# Editing a minibinder against a putative universal stress protein

The target is a putative universal stress protein from Nitrososphaera.

Target sequence: MKFTKILVCVDGSESSAKAADYAIEIAKNHGAQMIALNVVVSQLGYAYSSGAFGLVTPSTINDLLAKAKQEARKWFDEIERKAAEQGVKVKTEIVASPTSVVPAIVDYAEKNKVDLIVTGTKGRSGFTKLLLGSVASGVVTYATCPVMVVK

Starting binder: PEYIELYSKVEIDGRRRTLVFVFDPEDGSLKAYIRDSDDDEEEVDASDYDFEALNDFLAVVRR

Here is the predicted structure of the unmutated complex.
């Protein structure tokens, strides 16, 4: 089997950076496209989803995404640099979600025909085979493609 | 030590189950489990599951 489109979930943590390193290696071995996705969950998104009266506009969402992009620039630049050194094409994406991270990741992966999701999480101290973080656990539960977890 | 895990959905006896491969990079060991929940897992023989995805996974994690 060949992976053709690999999604890595990034949030600026060292765990997600390590996951991105593994995603780059897999993409190199398969000649695959790689997508680095950050999901932003916002109080504005929450207010919108809760039916707060008409206060969320397209310009408000654009401001949210611009701020998220500014904060993510360092992580995305590093991933793009490492990917370019390995000859891997990377698309960086930010998605704003009014609800939560897991549905946004799973929906994105399905709509874009991602065939491997790579995510990082840390196990609890002293428990190397134990608990996934809530995002990784949810992605494992609901994703329709294989999921690699880098602990 | 940190582990690398590969989760995949498989069908066993008409029921959708979760297959997990767990790789320990410190000693190179690979174990496999059918895991329905944190409290409900059964170790299985990794050689009983011949996925190309597993081979691709191993090629990356064993470097």
């Amino acid at each position: 089997m060949k992976f053709t489109k690999i999604l890595v979930c990034v949030d600026g943590s060292e765990s997600s950076a390590k996951a991105a390193d593994y995603a780059i290696e897999i993409a190199k071995n398969h000649g695959a496209q790689m997508i680095a996705l950050n999901v932003v969950v916002s109080q504005l998104g929450y207010a919108y989803s809760s039916g707060a009266f008409g206060l969320v506009t397209p310009s408000t969402i654009n401001d949210l995404l611009a701020k998220a992009k500014q904060e993510a620039r360092k992580w995305f630049d590093e991933i793009e640099r490492k990917a370019a050194e390995q000859g891997v094409k990377v698309k960086t994406e930010i998605v704003a979600s009014p609800t939560s991270v897991v549905p946004a990741i799973v929906d994105y992966a399905e709509k874009n025909k991602v065939d491997l999701i790579v995510t990082g999480t840390k196990g609890r101290s002293g428990f190397t085979k134990l608990l996934l973080g809530s995002v990784a656990s949810g992605v494992v539960t609901y994703a329709t493609c294989p999921v690699m977890v880098v602990k | 030590p940190e582990y690398i895990e590969l989760y995949s959905k498989v069908e066993i006896d008409g029921r959708r189950r979760t297959l997990v491969f767990v790789f320990d990079p410190e000693d190179g060991s690979l174990k496999a489990y059918i895991r329905d929940s944190d409290d409900d897992e059964e170790e299985v023989d990794a050689s009983d599951y011949d996925f190309e995805a597993l081979n691709d996974f191993l090629a990356v994690v064993r470097r």

Every structure and every outcome we discuss is a computer prediction, not a measurement.

## 1. A53S

We begin with A53S, which performs about as well as the starting design in silico. A53, in the binder's helix, only grazes the target's M1 and F3, and the more polar serine finds no lasting partner. There seems to be little contact to lose, and the starting design remains our incumbent.

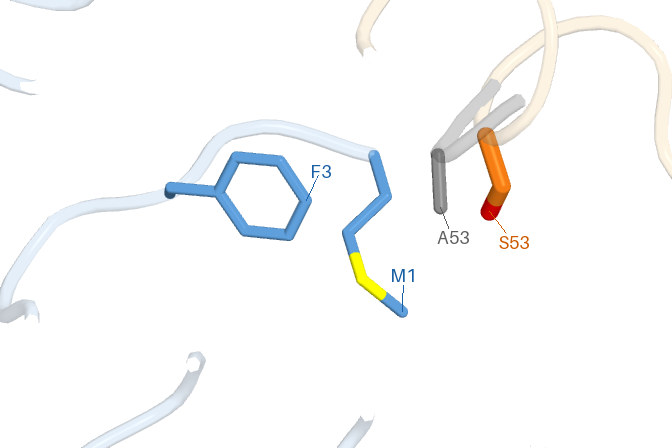
A53S beside target M1 and F3, with the old side chain in gray, the new one in orange and target residues in blue. In every panel, a dashed line is a polar contact in that particular model; some don't hold up in repeat predictions, and the text doesn't count them.

## 2. Y3L+A53V

With Y3L+A53V, predicted binding is essentially unchanged. Binder position 3, in the opening loop, keeps its backbone hydrogen bond to target K151, and the leucine also leans against that lysine. Valine at 53 just brushes target F3 and P146, while the binder's R63 loses its salt bridge to target E25. These shifts may cancel, or each may matter little. We keep the incumbent.

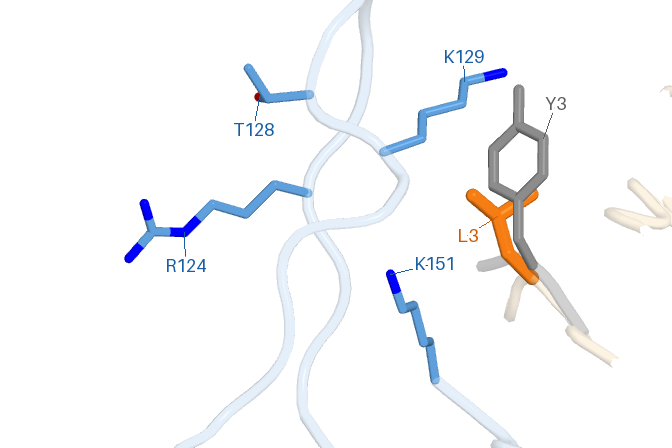
Y3L with target R124, T128, K129 and K151.

## 3. D56A

D56A outperforms the incumbent in silico. Both aspartate and alanine at this helix position rest against target F3 and H30, but the binder's A53 now settles onto target P146 too. Pressing a charge against a phenyl ring means giving up favorable contact with water, so a small nonpolar group plausibly fits better. We carry D56A forward.

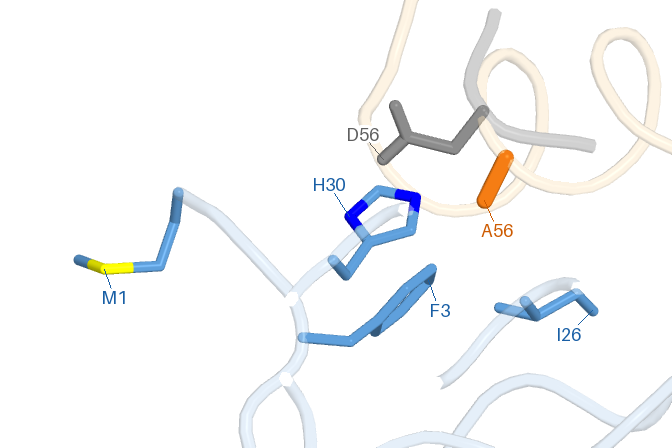
D56A among target M1, F3, I26 and H30.

## 4. E52L+V60N

Next comes E52L+V60N, which is expected to be a much weaker binder. Both edits lie in the binder's helix. Leucine at 52 still touches target M1 but cannot hydrogen-bond to its backbone as the glutamate does. Asparagine at 60 stays against target E25 and I26 and bonds to N29, but gives up Y22.

The binder's E5 picks up target L130, while its A56 loses target H30 and its R63 loses the bridge to E25. A polar amide may suit valine's largely nonpolar site poorly, though we cannot divide the blame between the edits. Neither is kept.

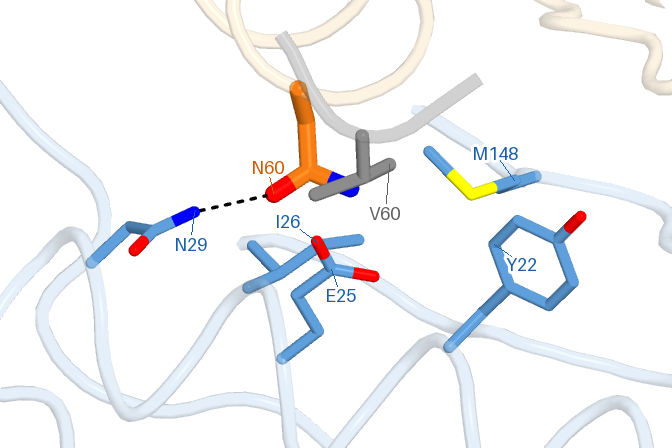
V60N with target Y22, E25, I26, N29 and M148.

## 5. E52L+V61F

E52L+V61F underperforms in silico, so we set it aside. Again, the leucine gives up the hydrogen bond to target M1. Toward the end of the binder's helix, V61 only skims target Y22 and M148, whereas phenylalanine makes firm contact with Y22. That added contact does not bring a net gain, and either edit could be responsible for the decline.

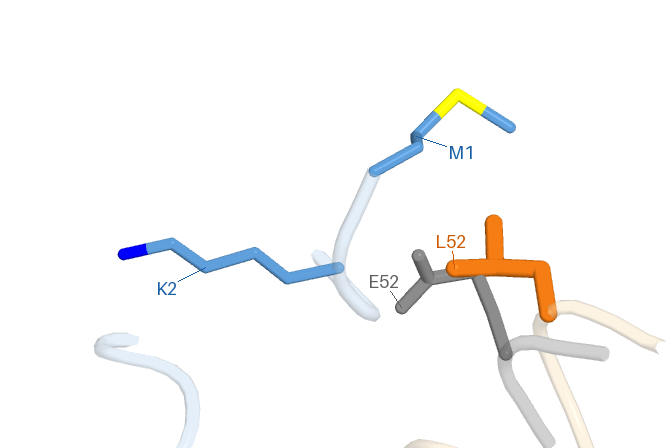
E52L beside target M1 and K2.

## 6. V60F

What about V60F? It is expected to be a weaker binder than the incumbent. The phenylalanine meets the same target residues as valine, namely Y22, E25 and I26, so the contacts alone do not explain the result. Perhaps the ring is too bulky to sit comfortably against this target helix. Valine stays.

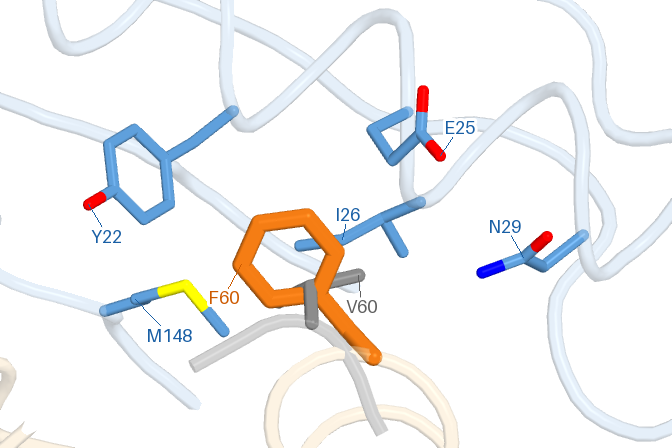
V60F with target Y22, E25, I26, N29 and M148.

## 7. V60A

V60A underperforms the incumbent in silico. Alanine reaches only target I26, leaving Y22 and E25, and the binder's R63 loses its salt bridge as well. Taken with the asparagine and phenylalanine variants, this suggests that position 60 needs a medium-sized nonpolar side chain, large enough to span the patch without crowding it. We keep valine.

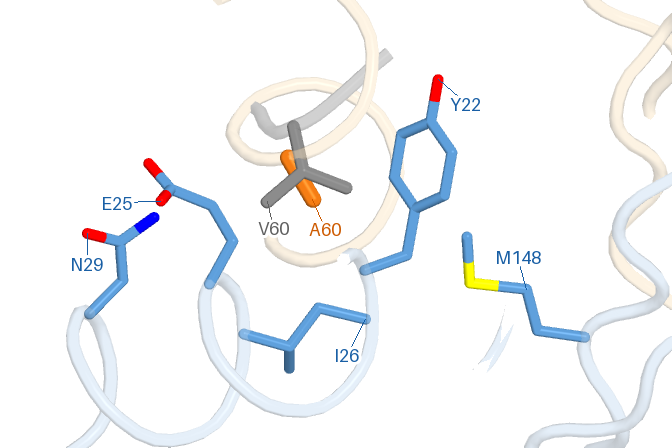
V60A with target Y22, E25, I26, N29 and M148.

## 8. V61A+R63D

For V61A+R63D, we expect a weaker binder. Alanine at 61 loses even valine's faint touch on the target. At the binder's tail, R63 lies against target E25 and forms a salt bridge with it, while aspartate makes no lasting contact. Repulsion between two acids is a reasonable explanation, although the alanine may contribute. The binder's E2 gains a backbone hydrogen bond to target K151, but the incumbent stands.

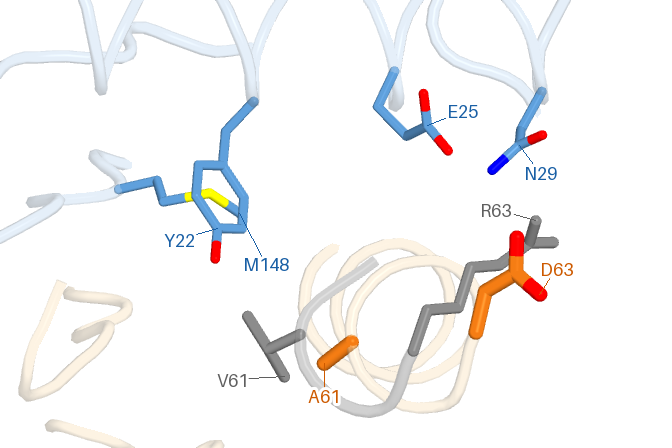
V61A+R63D with target Y22, E25, N29 and M148.

## 9. A56Y

In silico, A56Y underperforms. The tyrosine keeps target H30 but loses F3, and the binder's A53 comes away from target P146. A large ring probably prevents the binder's helix from lying close. Since alanine also beats aspartate here, a small, uncharged side chain looks preferable, and A56 stays.

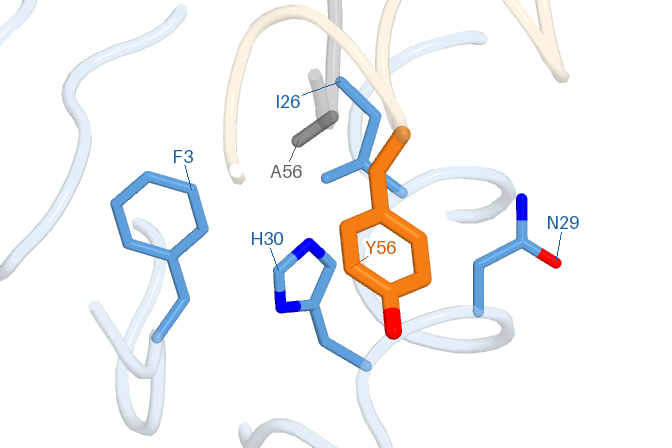
A56Y among target F3, I26, N29 and H30.

## 10. E5K+R63E

E5K+R63E is expected to be a weaker binder. Position 5, in the binder's first strand, keeps its backbone pairing with target V149 but loses its salt bridge to K151. Glutamate at 63 loses hold of target E25. The binder's E2 and Y3 add contacts with target K151, while its A53 leaves P146.

Each edit replaces an attractive pair with like charges, so both could hurt, and this variant cannot separate them. We discard both.

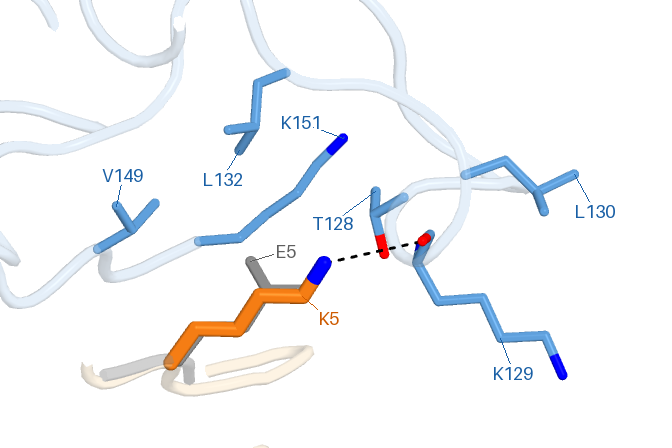
E5K with target T128, K129, L130, L132, V149 and K151.

## 11. K31E

Now take K31E, which outperforms the incumbent in silico. In the binder's third strand, K31 has no lasting target partner, but glutamate forms a salt bridge with K129 in a target loop. The neighboring target residue, L130, also joins in: the binder's V20 and Y33 rest against it, and the binder's E5 hydrogen-bonds to its backbone.

The complementary charge seems to help hold this loop against the binder's sheet. The new incumbent carries D56A+K31E.

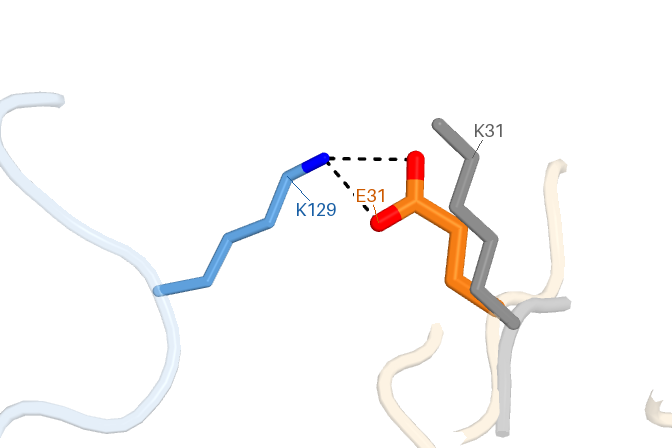
K31E beside target K129.

## 12. Y3L

Y3L, this time alone, is expected to be a far weaker binder. In the current incumbent, the binder's Y3 lies against target K129. Leucine keeps the backbone bond to target K151 but loses K129, and the binder's E5 and V22 both lose their contacts with target L130.

The tyrosine ring may help hold the loop by supporting the lysine's long side chain. That would fit the harmless result in variant 2, whose parent lacks this contact, although A53V complicates the comparison. Tyrosine stays.

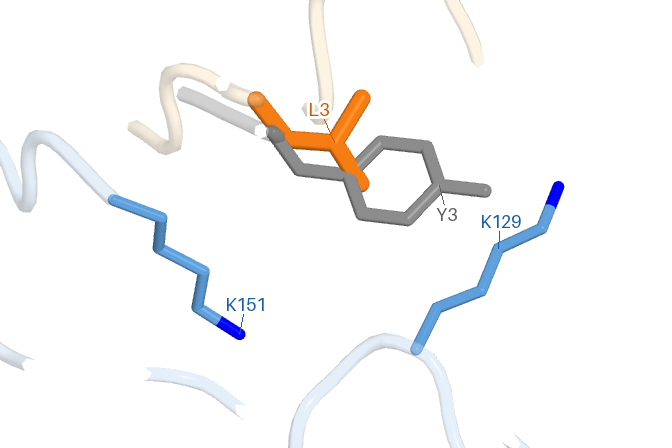
Y3L with target K129 and K151.

## 13. E52V

The variant E52V underperforms in silico and is dropped. Valine touches target M1 and F3 but cannot make glutamate's hydrogen bond to the M1 backbone. Elsewhere, the binder's E5 and V22 lose target L130. Both E52L variants also fall behind, which suggests that a polar or acidic side chain suits this spot by the start of the target chain better than a hydrophobic one.

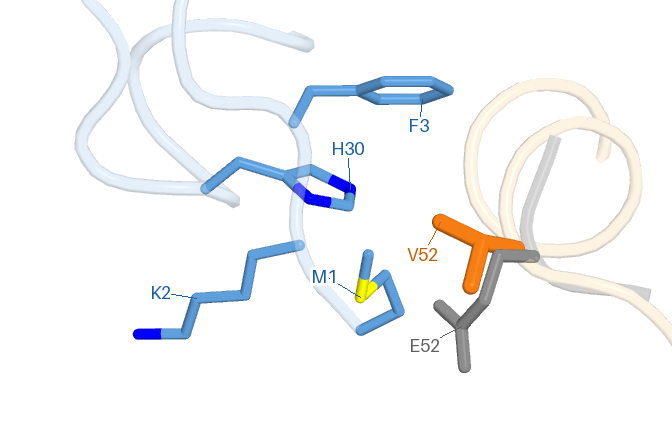
E52V with target M1, K2, F3 and H30.

## 14. I34L+R63Q

With I34L+R63Q, we expect a stronger binder. Position 34, in the binder's third strand, has no lasting target contact as either residue. Glutamine at 63 exchanges the salt bridge to target E25 for a hydrogen bond. Meanwhile the binder's E2 loses its side-chain contact with target K151, and its V20 and E41 lose L130.

These contacts do not explain the improvement. Leucine might act through the binder's own fold, but neither edit is isolated. Both pass into the new incumbent.

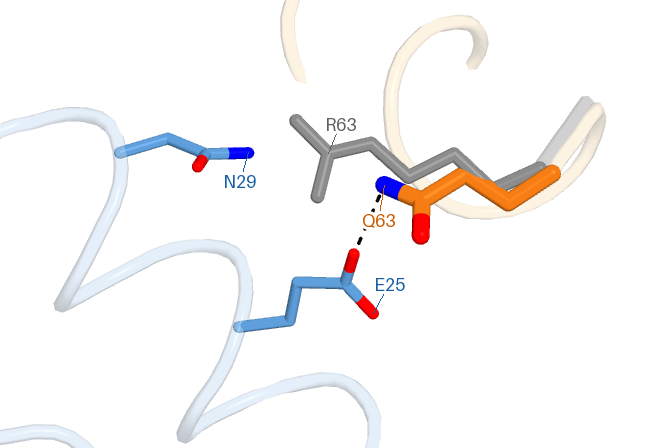
R63Q beside target E25 and N29.

## 15. F57I

F57I underperforms the incumbent in silico. F57, in the binder's helix, rests on target M148, and isoleucine adds target F3 and L116. The binder's V60 and V61 also gain target N29 and Y22, respectively. However, the binder's A53 loses target P146, and its A56 loses both F3 and H30.

The branched side chain may change how the helix sits, with the new contacts failing to repay those lost. We keep phenylalanine.

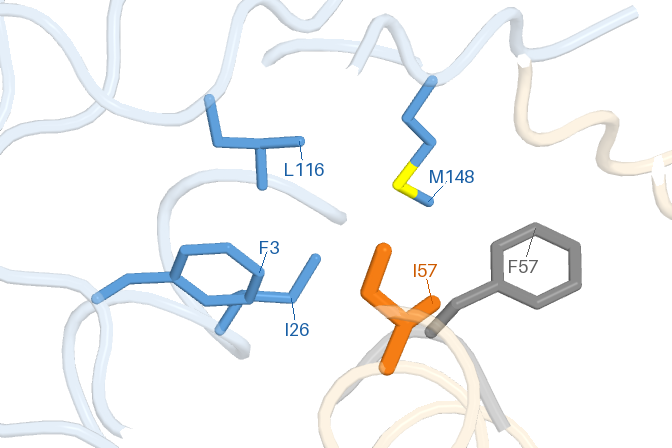
F57I among target F3, I26, L116 and M148.

## 16. Q63K

Q63K is expected to bind about as well as the incumbent. Lysine replaces glutamine's hydrogen bond to target E25 with side-chain contact and a salt bridge. The binder's E31 and E41 also settle against target K129 and L130, respectively. A positive charge apparently offers no advantage over a neutral hydrogen-bond donor here, and glutamine stays.

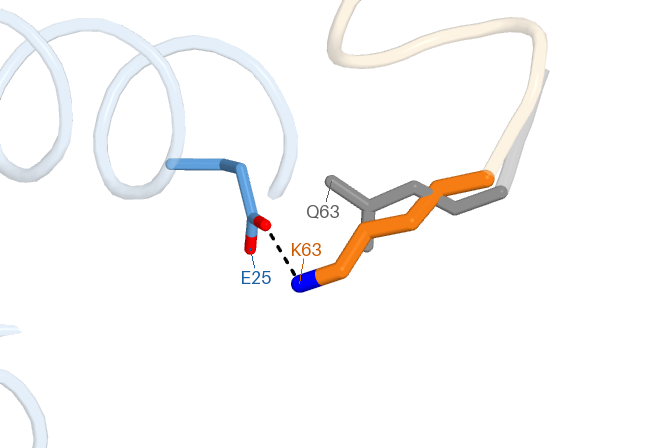
Q63K beside target E25.

## 17. E52D

In silico, E52D is level with the incumbent. By now the binder's E52 rests against target M1 and K2 without a lasting hydrogen bond. Aspartate touches M1 and bonds to its backbone. Since regaining that bond brings no benefit, acidic or polar character may matter more than the particular bond. The incumbent is unchanged.

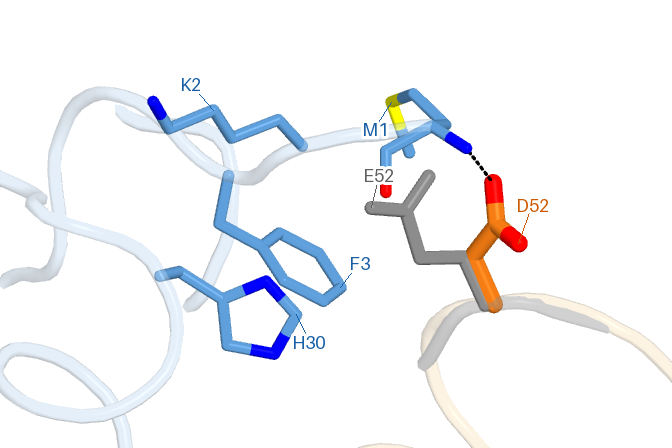
E52D with target M1, K2, F3 and H30.

## What the target wants from a binder

The best design comes from variant 14 and carries K31E+I34L+D56A+R63Q. It is expected to be a much stronger binder than the starting design, and its interface is modelled with confidence.

Final binder: PEYIELYSKVEIDGRRRTLVFVFDPEDGSLEAYLRDSDDDEEEVDASDYDFEALNAFLAVVRQ

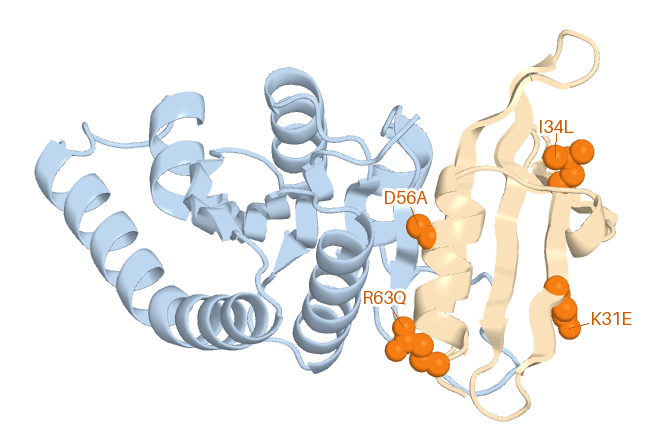
The final complex, with the target in pale blue, the binder in pale orange and side chains that differ from the start as orange spheres.

The predictions favor a binder that pairs with the target's last strand. Binder Y3, E5 and Y7 make backbone hydrogen bonds to target K151, V149 and V147, respectively. Binder I4, L6 and Y7 supply hydrophobic contact with target Y22, M148 and V140, though those binder positions go untested.

At the target's K129 and L130 loop, the models favor tyrosine at binder position 3 and glutamate at 31, with binder V22 and Y33 offering a nonpolar surface. Along the binder's helix, they favor an acid at 52, small alanine at 56 against target F3 and H30, phenylalanine at 57 on M148, and medium-sized valine at 60 across Y22, E25 and I26. At binder position 63, glutamine and lysine serve equally well as partners for target E25.

The predictions argue against hydrophobic replacements at 52, an acid or a bulky ring at 56, isoleucine at 57, a much smaller or larger residue at 60, and leucine at 3 once the target loop is engaged. Less certainly, because the evidence comes from paired edits, they also discourage asparagine at 60 and like charges facing target E25 or K151.